# Side-chain replacements in a minibinder against FliJ

The target is the bacterial flagellar protein FliJ.

Target sequence: MAKLDPLIRVRKHAIEQKQKFLASLYAKAEELKNQRDTLETQLAIEAEKTKDLGAEMMGYFGAYADSVHVQIKEIDQVREHLEGRIKMAQDDMRDAFAELKKVEIIDDRRRAEALAELDKKAAEELDEIAINMFRRNNEDD

Starting binder sequence: SLEAALKLVKQMRKRAENQPLIQLSDDGDDEDDEYYEKVQESSKKVKLSILEKMEKMLEEKLKKE

Predicted complex (target, then binder):
């Protein structure tokens, strides 16, 4: 009756591991967003503090700002790739849930069939008792 | 002032030098992690090169007063 319980437990454990992995991807996505936003904020502060330092410094700061913008674009490319990994992990988890559900349906069916067989056997035992009662009362035959 | 600008650039350089690389995966064998580490290292090198030039320029200007 419970022969599928170990399989169900194994599949539930696998789903929990996939959930932890997905959570780690979400945490990394948040970390990248924070790093990107920090670069933008710091660049704005640095630009304000250097705006009055003359043309030569503005040239070097321009090159620095360009390098920060390249870095931001590289982070955004990483974020885009991570979004794809998140979608794949979500799909993988969805598939794992579907497989667990199939096993649970089979397990439920087997338990229902076992209960129906027990009910059938109980009804057959009651019929035998009734037959024996009538046979005792009638004596012949 | 040139002194304030040099202080700012030194702070910018220190911040850039100390910024940790961002890991994308927990499994450690992910080829994506190696790619993104190289990208981050390359960007860091470019930024530090520019900051070093800014720092040297300001130091030379302060030397001449």
């Amino acid at each position: 009756m419970a022969k599928l319980d170990p399989l169900i437990r194994v599949r539930k454990h696998a789903i929990e591991q996939k959930q932890k992995f997905l959570a780690s991807l979400y945490a990394k996505a948040e970390e990248l967003k924070n790093q990107r936003d920090t670069l933008e904020t710091q660049l704005a502060i640095e630009a304000e503090k250097t705006k009055d330092l003359g043309a030569e410094m503005m040239g070097y700061f321009g090159a620095y700002a360009d390098s920060v913008h390249v870095q931001i674009k590289e982070i955004d490319q990483v974020r885009e790739h991570l979004e794809g990994r998140i979608k794949m992990a979500q799909d993988d988890m969805r598939d794992a849930f579907a497989e667990l559900k199939k096993v649970e349906i089979i397990d439920d069916r087997r338990r229902a069939e076992a209960l129906a067989e027990l009910d059938k056997k109980a009804a057959e035992e009651l019929d035998e008792i009734a037959i024996n009662m009538f046979r005792r009362n009638n004596e012949d035959d | 002032s040139l002194e304030a600008a040099l202080k700012l650039v030194k702070q910018m350089r220190k911040r850039a030098e100390n910024q940790p690389l961002i890991q994308l995966s927990d499994d450690g064998d992910d080829e994506d992690d190696e790619y993104y580490e190289k990208v981050q290292e390359s960007s860091k090198k470019v930024k530090l090169s520019i900051l070093e030039k800014m720092e040297k320029m300001l130091e030379e200007k302060l030397k001449k007063e």

Every structure and outcome described here comes from computation, and none from measurement.

Mutant 1. The binder replacements are Met12 to Leu, Gln19 to Phe, Val39 to Pro and Met54 to Ala. Met12, in the first helix, rests on target Glu46, Phe61 and Tyr64, and Gln19, in the loop, grazes target Gln71. In the second helix, Val39 meets target Glu74, and Met54 meets target Met57 and Tyr60. The predicted effect on binding is a large impairment. No reliable complex emerges. Lost methionine packing and a helix-disrupting proline are both plausible causes.

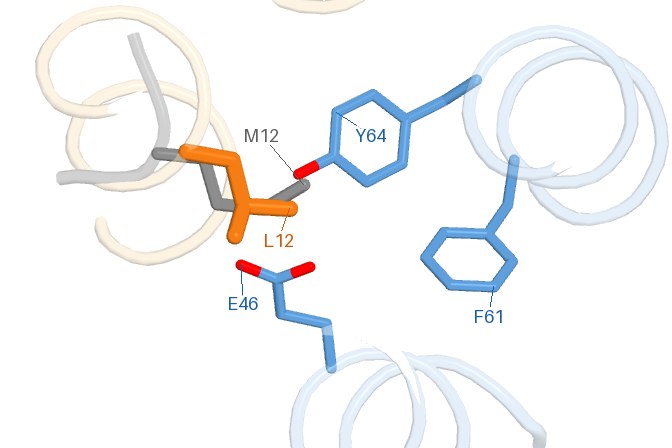
Met12 to Leu, overlaid on the earlier pose near target Glu46, Phe61 and Tyr64, with the old side chain gray, the new one orange and target residues blue. Each close-up shows one of several predicted models, with close polar atoms joined by dashes; the text follows the consensus of the predictions, so the two can differ.

Mutant 2. Binder Ile50 to Tyr alters a second-helix residue lying against target Ala63 and Tyr64. In the modelled complex, this replacement reduces affinity. The tyrosine hydrogen-bonds to target Glu46 and Thr50 and lies among Met57, Tyr60, Phe61 and Tyr64, but the binder shifts, and its Ala5, Leu8 and Met12 lose contacts. The ring probably finds room only at the first helix's expense.

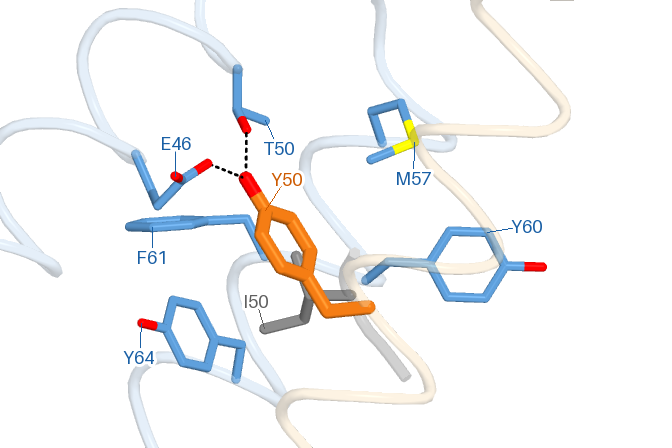
Ile50 to Tyr, with the old binder overlaid on the new pose, among target Glu46, Thr50, Met57, Tyr60, Phe61 and Tyr64.

Mutant 3. The binder receives Leu8 to Met, Arg15 to Tyr, Asp26 to Lys and Tyr36 to Asn. Leu8 leans on target Lys49, while Arg15 touches target Gln42 and forms a salt bridge with Glu46. Asp26 brushes target Ser24, and Tyr36 covers target Val78. Should the binder carry these four, its affinity is expected to fall. Met8 adds target Thr50, but Tyr15 and Asn36 make only glancing contact, and Lys26 none that lasts. The missing salt bridge and aromatic cover may both contribute.

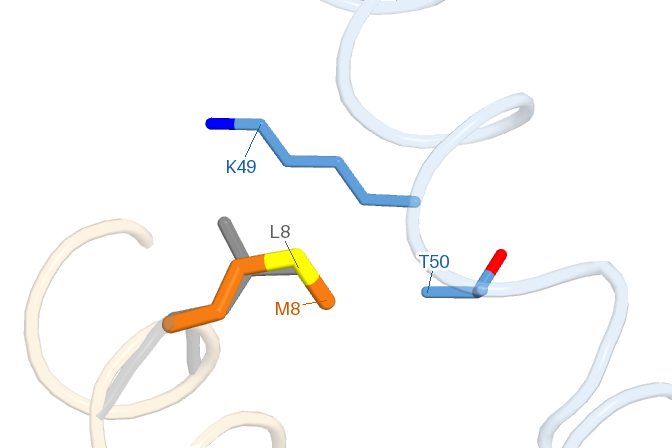
Leu8 to Met beside target Lys49 and Thr50.

Mutant 4. Ala5 to Leu enlarges a residue early in the binder's first helix that touches target Leu53. The Leu5 form is predicted to grip the target about as tightly as the parent sequence. Leucine meets the same partner, so its extra bulk apparently finds little more to bury.

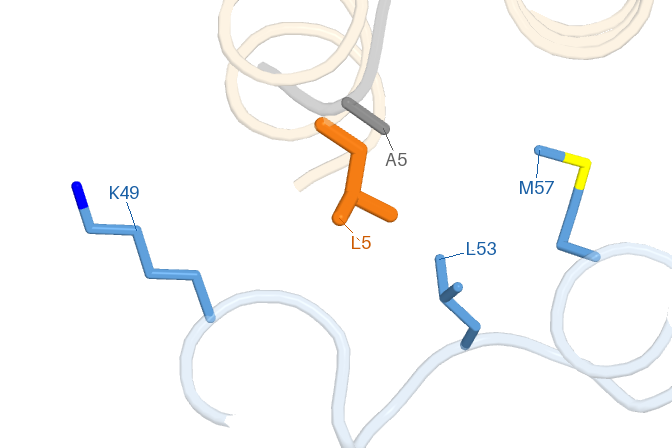
Ala5 to Leu near target Lys49, Leu53 and Met57.

Mutant 5. Ser43 to Ala removes a hydroxyl in the binder's second helix that hydrogen-bonds to target Glu74. This mutant matches the parent sequence in predicted binding. Alanine makes no lasting contact, suggesting that the bond is worth little, as is common where water competes for the same groups.

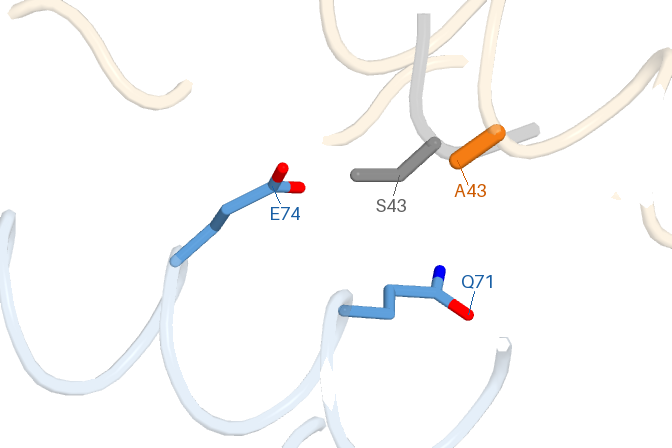
Ser43 to Ala near target Gln71 and Glu74.

Mutant 6. The binder replacements are Met12 to Tyr, Leu24 to Met, Val46 to Met and Ile50 to Met. Met12 and Ile50 both contact target Tyr64, Leu24 reaches from the loop to target Val78, and Val46 skims target Ser67. The prediction for this mutant is much worse binding. It has no dependable pose. Crowding around target Tyr64 is possible, though the four effects cannot be separated.

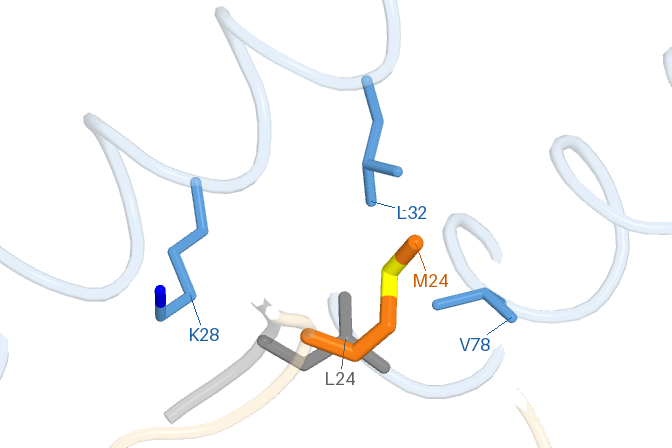
Leu24 to Met near target Lys28, Leu32 and Val78.

Mutant 7. The binder takes Arg15 to His, Ser25 to Arg, Met54 to Val and Lys61 to Asn. Arg15 and Lys61 form salt bridges with target Glu46 and Glu56 respectively, Met54 lies on target Met57 and Tyr60, and Ser25 has no regular partner. The computed result is a severe impairment. No convincing complex forms, perhaps because two charge pairs and a long nonpolar side chain disappear together.

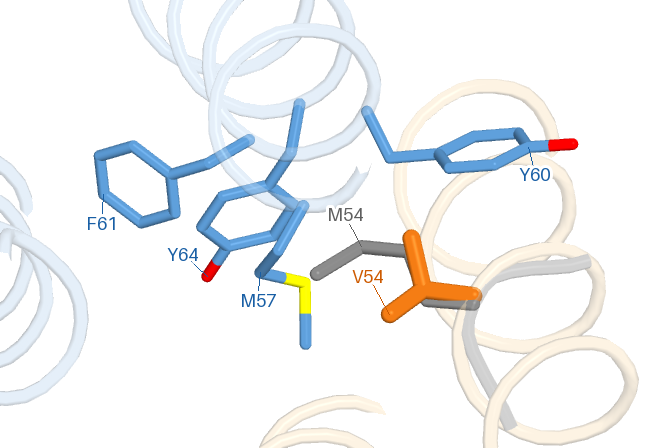
Met54 to Val, overlaid on the earlier pose near target Met57, Tyr60, Phe61 and Tyr64.

Mutant 8. Binder Leu8 to Ile moves the branch point of a first-helix side chain resting on target Lys49. In complex with the target, the replacement is predicted to be affinity-neutral. Isoleucine keeps the contact, and either shape seems to suit the flexible hydrocarbon stem of the lysine.

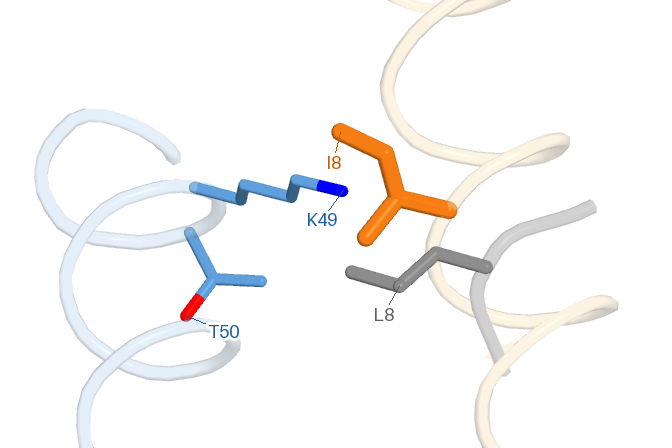
Leu8 to Ile beside target Lys49 and Thr50.

Mutant 9. The binder replacements are Met12 to Tyr, Leu24 to Asp, Ser43 to Lys and Val46 to Leu. Met12 sits against target Glu46, Phe61 and Tyr64, Leu24 against target Val78, and Ser43 bonds to target Glu74. Val46 only grazes target Ser67. With these in place, predicted affinity falls steeply. No trustworthy pose remains. Tyr12, shared with mutant 6, is one suspect, and a charge facing nonpolar target Val78 is another.

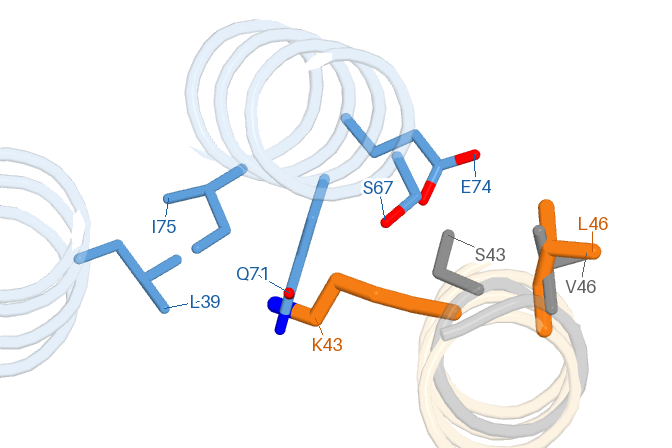
Ser43 to Lys and Val46 to Leu, overlaid on the earlier pose near target Ser67, Gln71 and Glu74.

Mutant 10. Leu58 to Val shortens a residue late in the binder's second helix that contacts target Met57. The Val58 form is modelled to grip the target more tightly and becomes the parent sequence. Valine itself has no persistent contact here, but binder Asp33 gains a salt bridge with target Arg85, and binder Lys47 settles against target Gln71. A subtle reseating is possible, although the local contacts do not explain the gain.

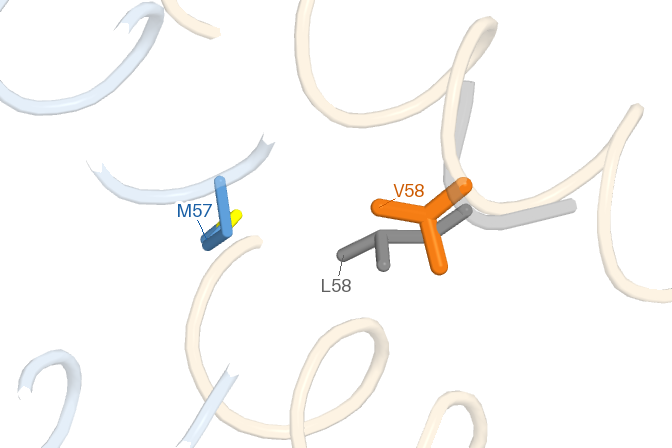
Leu58 to Val beside target Met57.

Mutant 11. Binder Ile50 to Ala trims the side chain lying against target Ala63 and Tyr64. The mutant underperforms the parent sequence in predicted binding. Alanine keeps both partners but presumably buries less surface. Distant contacts also rearrange, and the bridge from binder Asp33 to target Arg85 is lost. Together with mutant 2, this suggests a site suited to a medium-sized side chain.

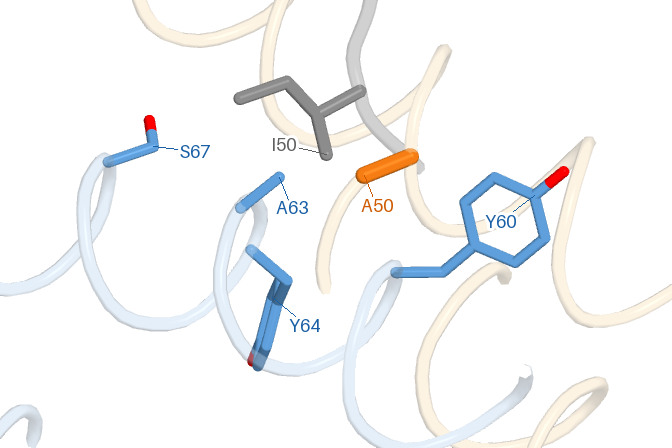
Ile50 to Ala near target Tyr60, Ala63, Tyr64 and Ser67.

Mutant 12. Lys47 to Pro changes a residue midway along the binder's second helix that lies on target Tyr64 and Gln71 and hydrogen-bonds to the latter. By prediction, it binds about the same, and Lys47 stays. Proline meets target Tyr64 and Ser67, while binder Val46 also closes on Ser67. This packing may offset the lost bond and the strain proline usually brings to a helix.

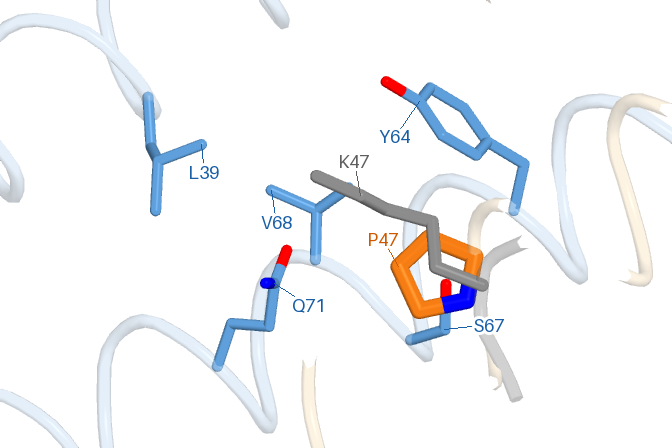
Lys47 to Pro near target Tyr64, Ser67 and Gln71.

Mutant 13. The binder's second helix receives Asp32 to Val, Tyr36 to Phe, Ser43 to Ile and Met57 to Phe. Asp32 touches target His81, Tyr36 covers target Gln77, Val78 and His81, Ser43 bonds to target Glu74, and binder Met57 meets target Glu56, Met57 and Tyr60. The predicted effect is an improvement, and all four pass into the parent sequence. Phe36 now faces target Leu32, Ile75 and Val78, Ile43 lies on target Val70 and Gln71, and Val32 and Phe57 keep their predecessors' partners. Binder Gln19 and Tyr35 gain hydrogen bonds to target Gln71 and Glu74 respectively. Greater nonpolar burial probably helps, but no single replacement can be credited.

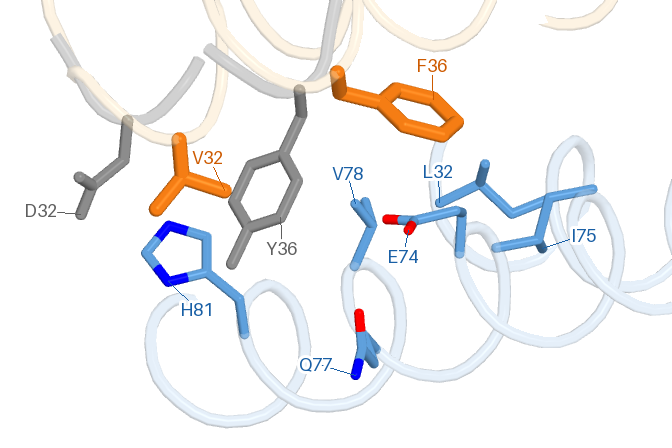
Tyr36 to Phe and Asp32 to Val near target Leu32, Ile75, Val78 and His81.

Mutant 14. The binder replacements are Met12 to Asn, Gln23 to Lys, Asp33 to Gln and Phe57 to Lys. Met12 adjoins target Glu46, Phe61 and Tyr64, and Phe57 adjoins target Glu56, Met57 and Tyr60. Gln23 has a backbone hydrogen bond with target Lys28, and Asp33 pairs with target Arg85. In the model, this combination sharply reduces affinity. The binder finds no credible placement, plausibly because two nonpolar contacts turn polar while a salt bridge is removed.

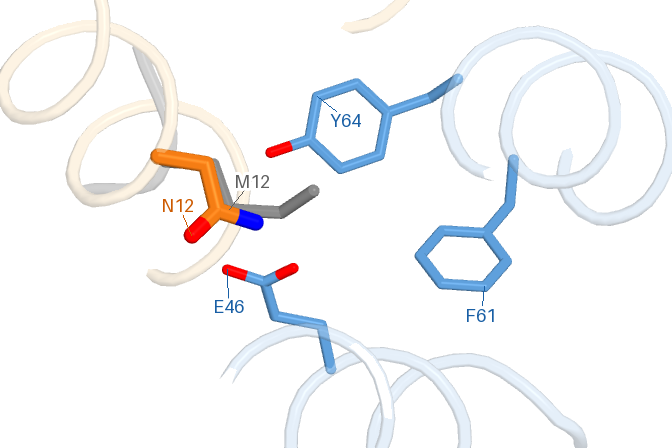
Met12 to Asn, overlaid on the earlier pose near target Glu46, Phe61 and Tyr64.

Mutant 15. The binder takes Ile22 to Leu, Gln23 to Asp, Ile43 to Val and Phe57 to Asp. In the loop, Ile22 contacts target Glu31, Leu32 and Gln35, and Gln23 bonds to target Lys28. Ile43 covers target Val70 and Gln71, and Phe57 covers target Glu56, Met57 and Tyr60. Should the binder carry this set, its affinity is predicted to fall. Leu22 keeps its partners, but Asp23 only brushes target Lys28, Val43 loses target Val70, and the salt bridges to target Arg85 disappear. Asp57 sits near negatively charged target Glu56, so repulsion may compound the thinner packing.

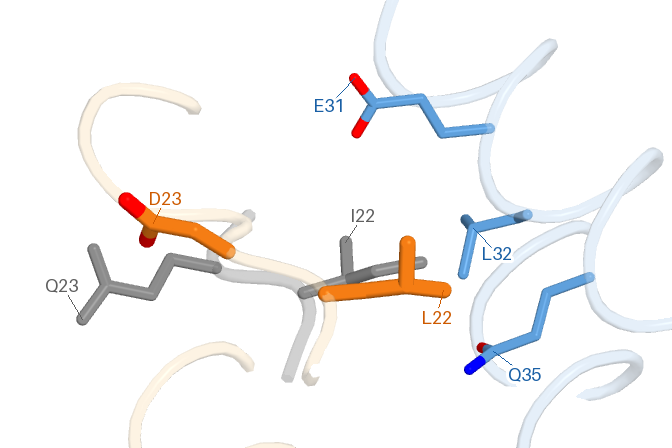
Ile22 to Leu and Gln23 to Asp near target Glu31, Leu32 and Gln35.

Mutant 16. The replacements, all in the binder's second helix, are Phe36 to Asn, Val39 to Pro, Leu51 to Phe and Lys53 to Arg. Phe36 rests on target Leu32, Ile75 and Val78, and the other three touch target Glu74, Tyr64 and Tyr60 respectively. This form is expected to grip the target far less tightly. The pose shifts, Asn36 loses steady contact and Pro39 scarcely reaches target Glu74, while Phe51 and Arg53 keep their partners. An uncovered hydrophobic patch and a distorted helix are likely contributors.

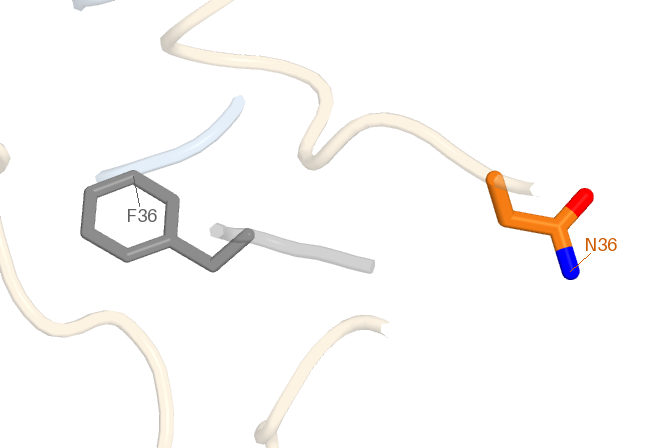
Phe36 to Asn, with the old binder overlaid on the new pose and no target residue near enough to draw.

Mutant 17. Binder Val39 to Ala shortens the second-helix side chain that leans on target Glu74. The mutant matches the parent sequence in computed binding, and Val39 stays. Alanine gives up the contact at little apparent cost. If Pro39 contributes to the losses in mutants 1 and 16, it therefore probably does so through the backbone.

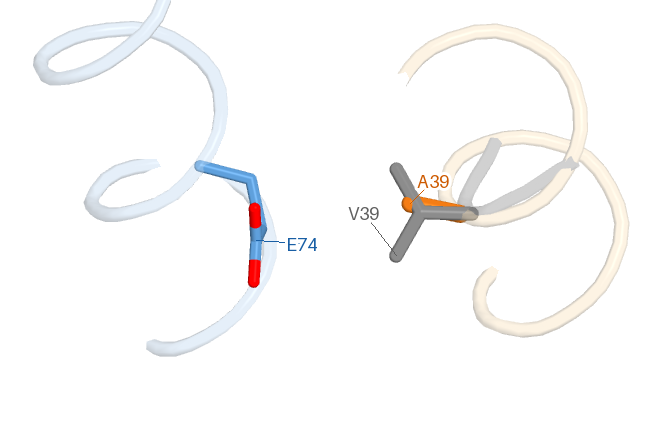
Val39 to Ala beside target Glu74.

The best design overall is mutant 13, predicted to bind far better than the starting binder, with a confidently modelled interface. It carries Asp32 to Val, Tyr36 to Phe, Ser43 to Ile, Met57 to Phe and Leu58 to Val.

Final binder sequence: SLEAALKLVKQMRKRAENQPLIQLSDDGDDEVDEYFEKVQESIKKVKLSILEKMEKFVEEKLKKE

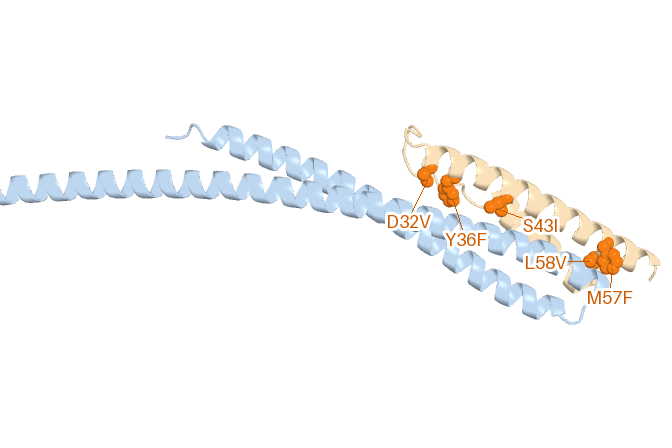
The whole final complex, with the target pale blue, the binder pale orange and side chains that differ from the start as orange spheres.

The predictions favor nonpolar coverage of two regions of FliJ. Around target Met57, Tyr60, Phe61, Ala63 and Tyr64, they favor flexible methionines at binder positions 12 and 54, a medium-sized aliphatic residue at 50 and an aromatic ring at 57. Around target Leu32, Ile75 and Val78, they favor Phe36 supported by the loop's Ile22 and Leu24, with Ile43 farther along on target Val70. Complementary charges accompany this packing, with binder Arg15 facing target Glu46, and binder Asp30 and Asp33 facing target Arg85. Of these preferences, only that at position 50 is tested by single replacements. Valine is also favored over leucine at binder position 58, for unclear reasons, while positions 5, 8, 39 and 47 tolerate the single replacements tried.

The predictions disfavor tyrosine or alanine at binder position 50. With less certainty, since these changes come in groups, they also argue against replacing binder Met12, Arg15 or Met54, placing small polar or charged residues at 24, 36 or 57, and putting proline at 39.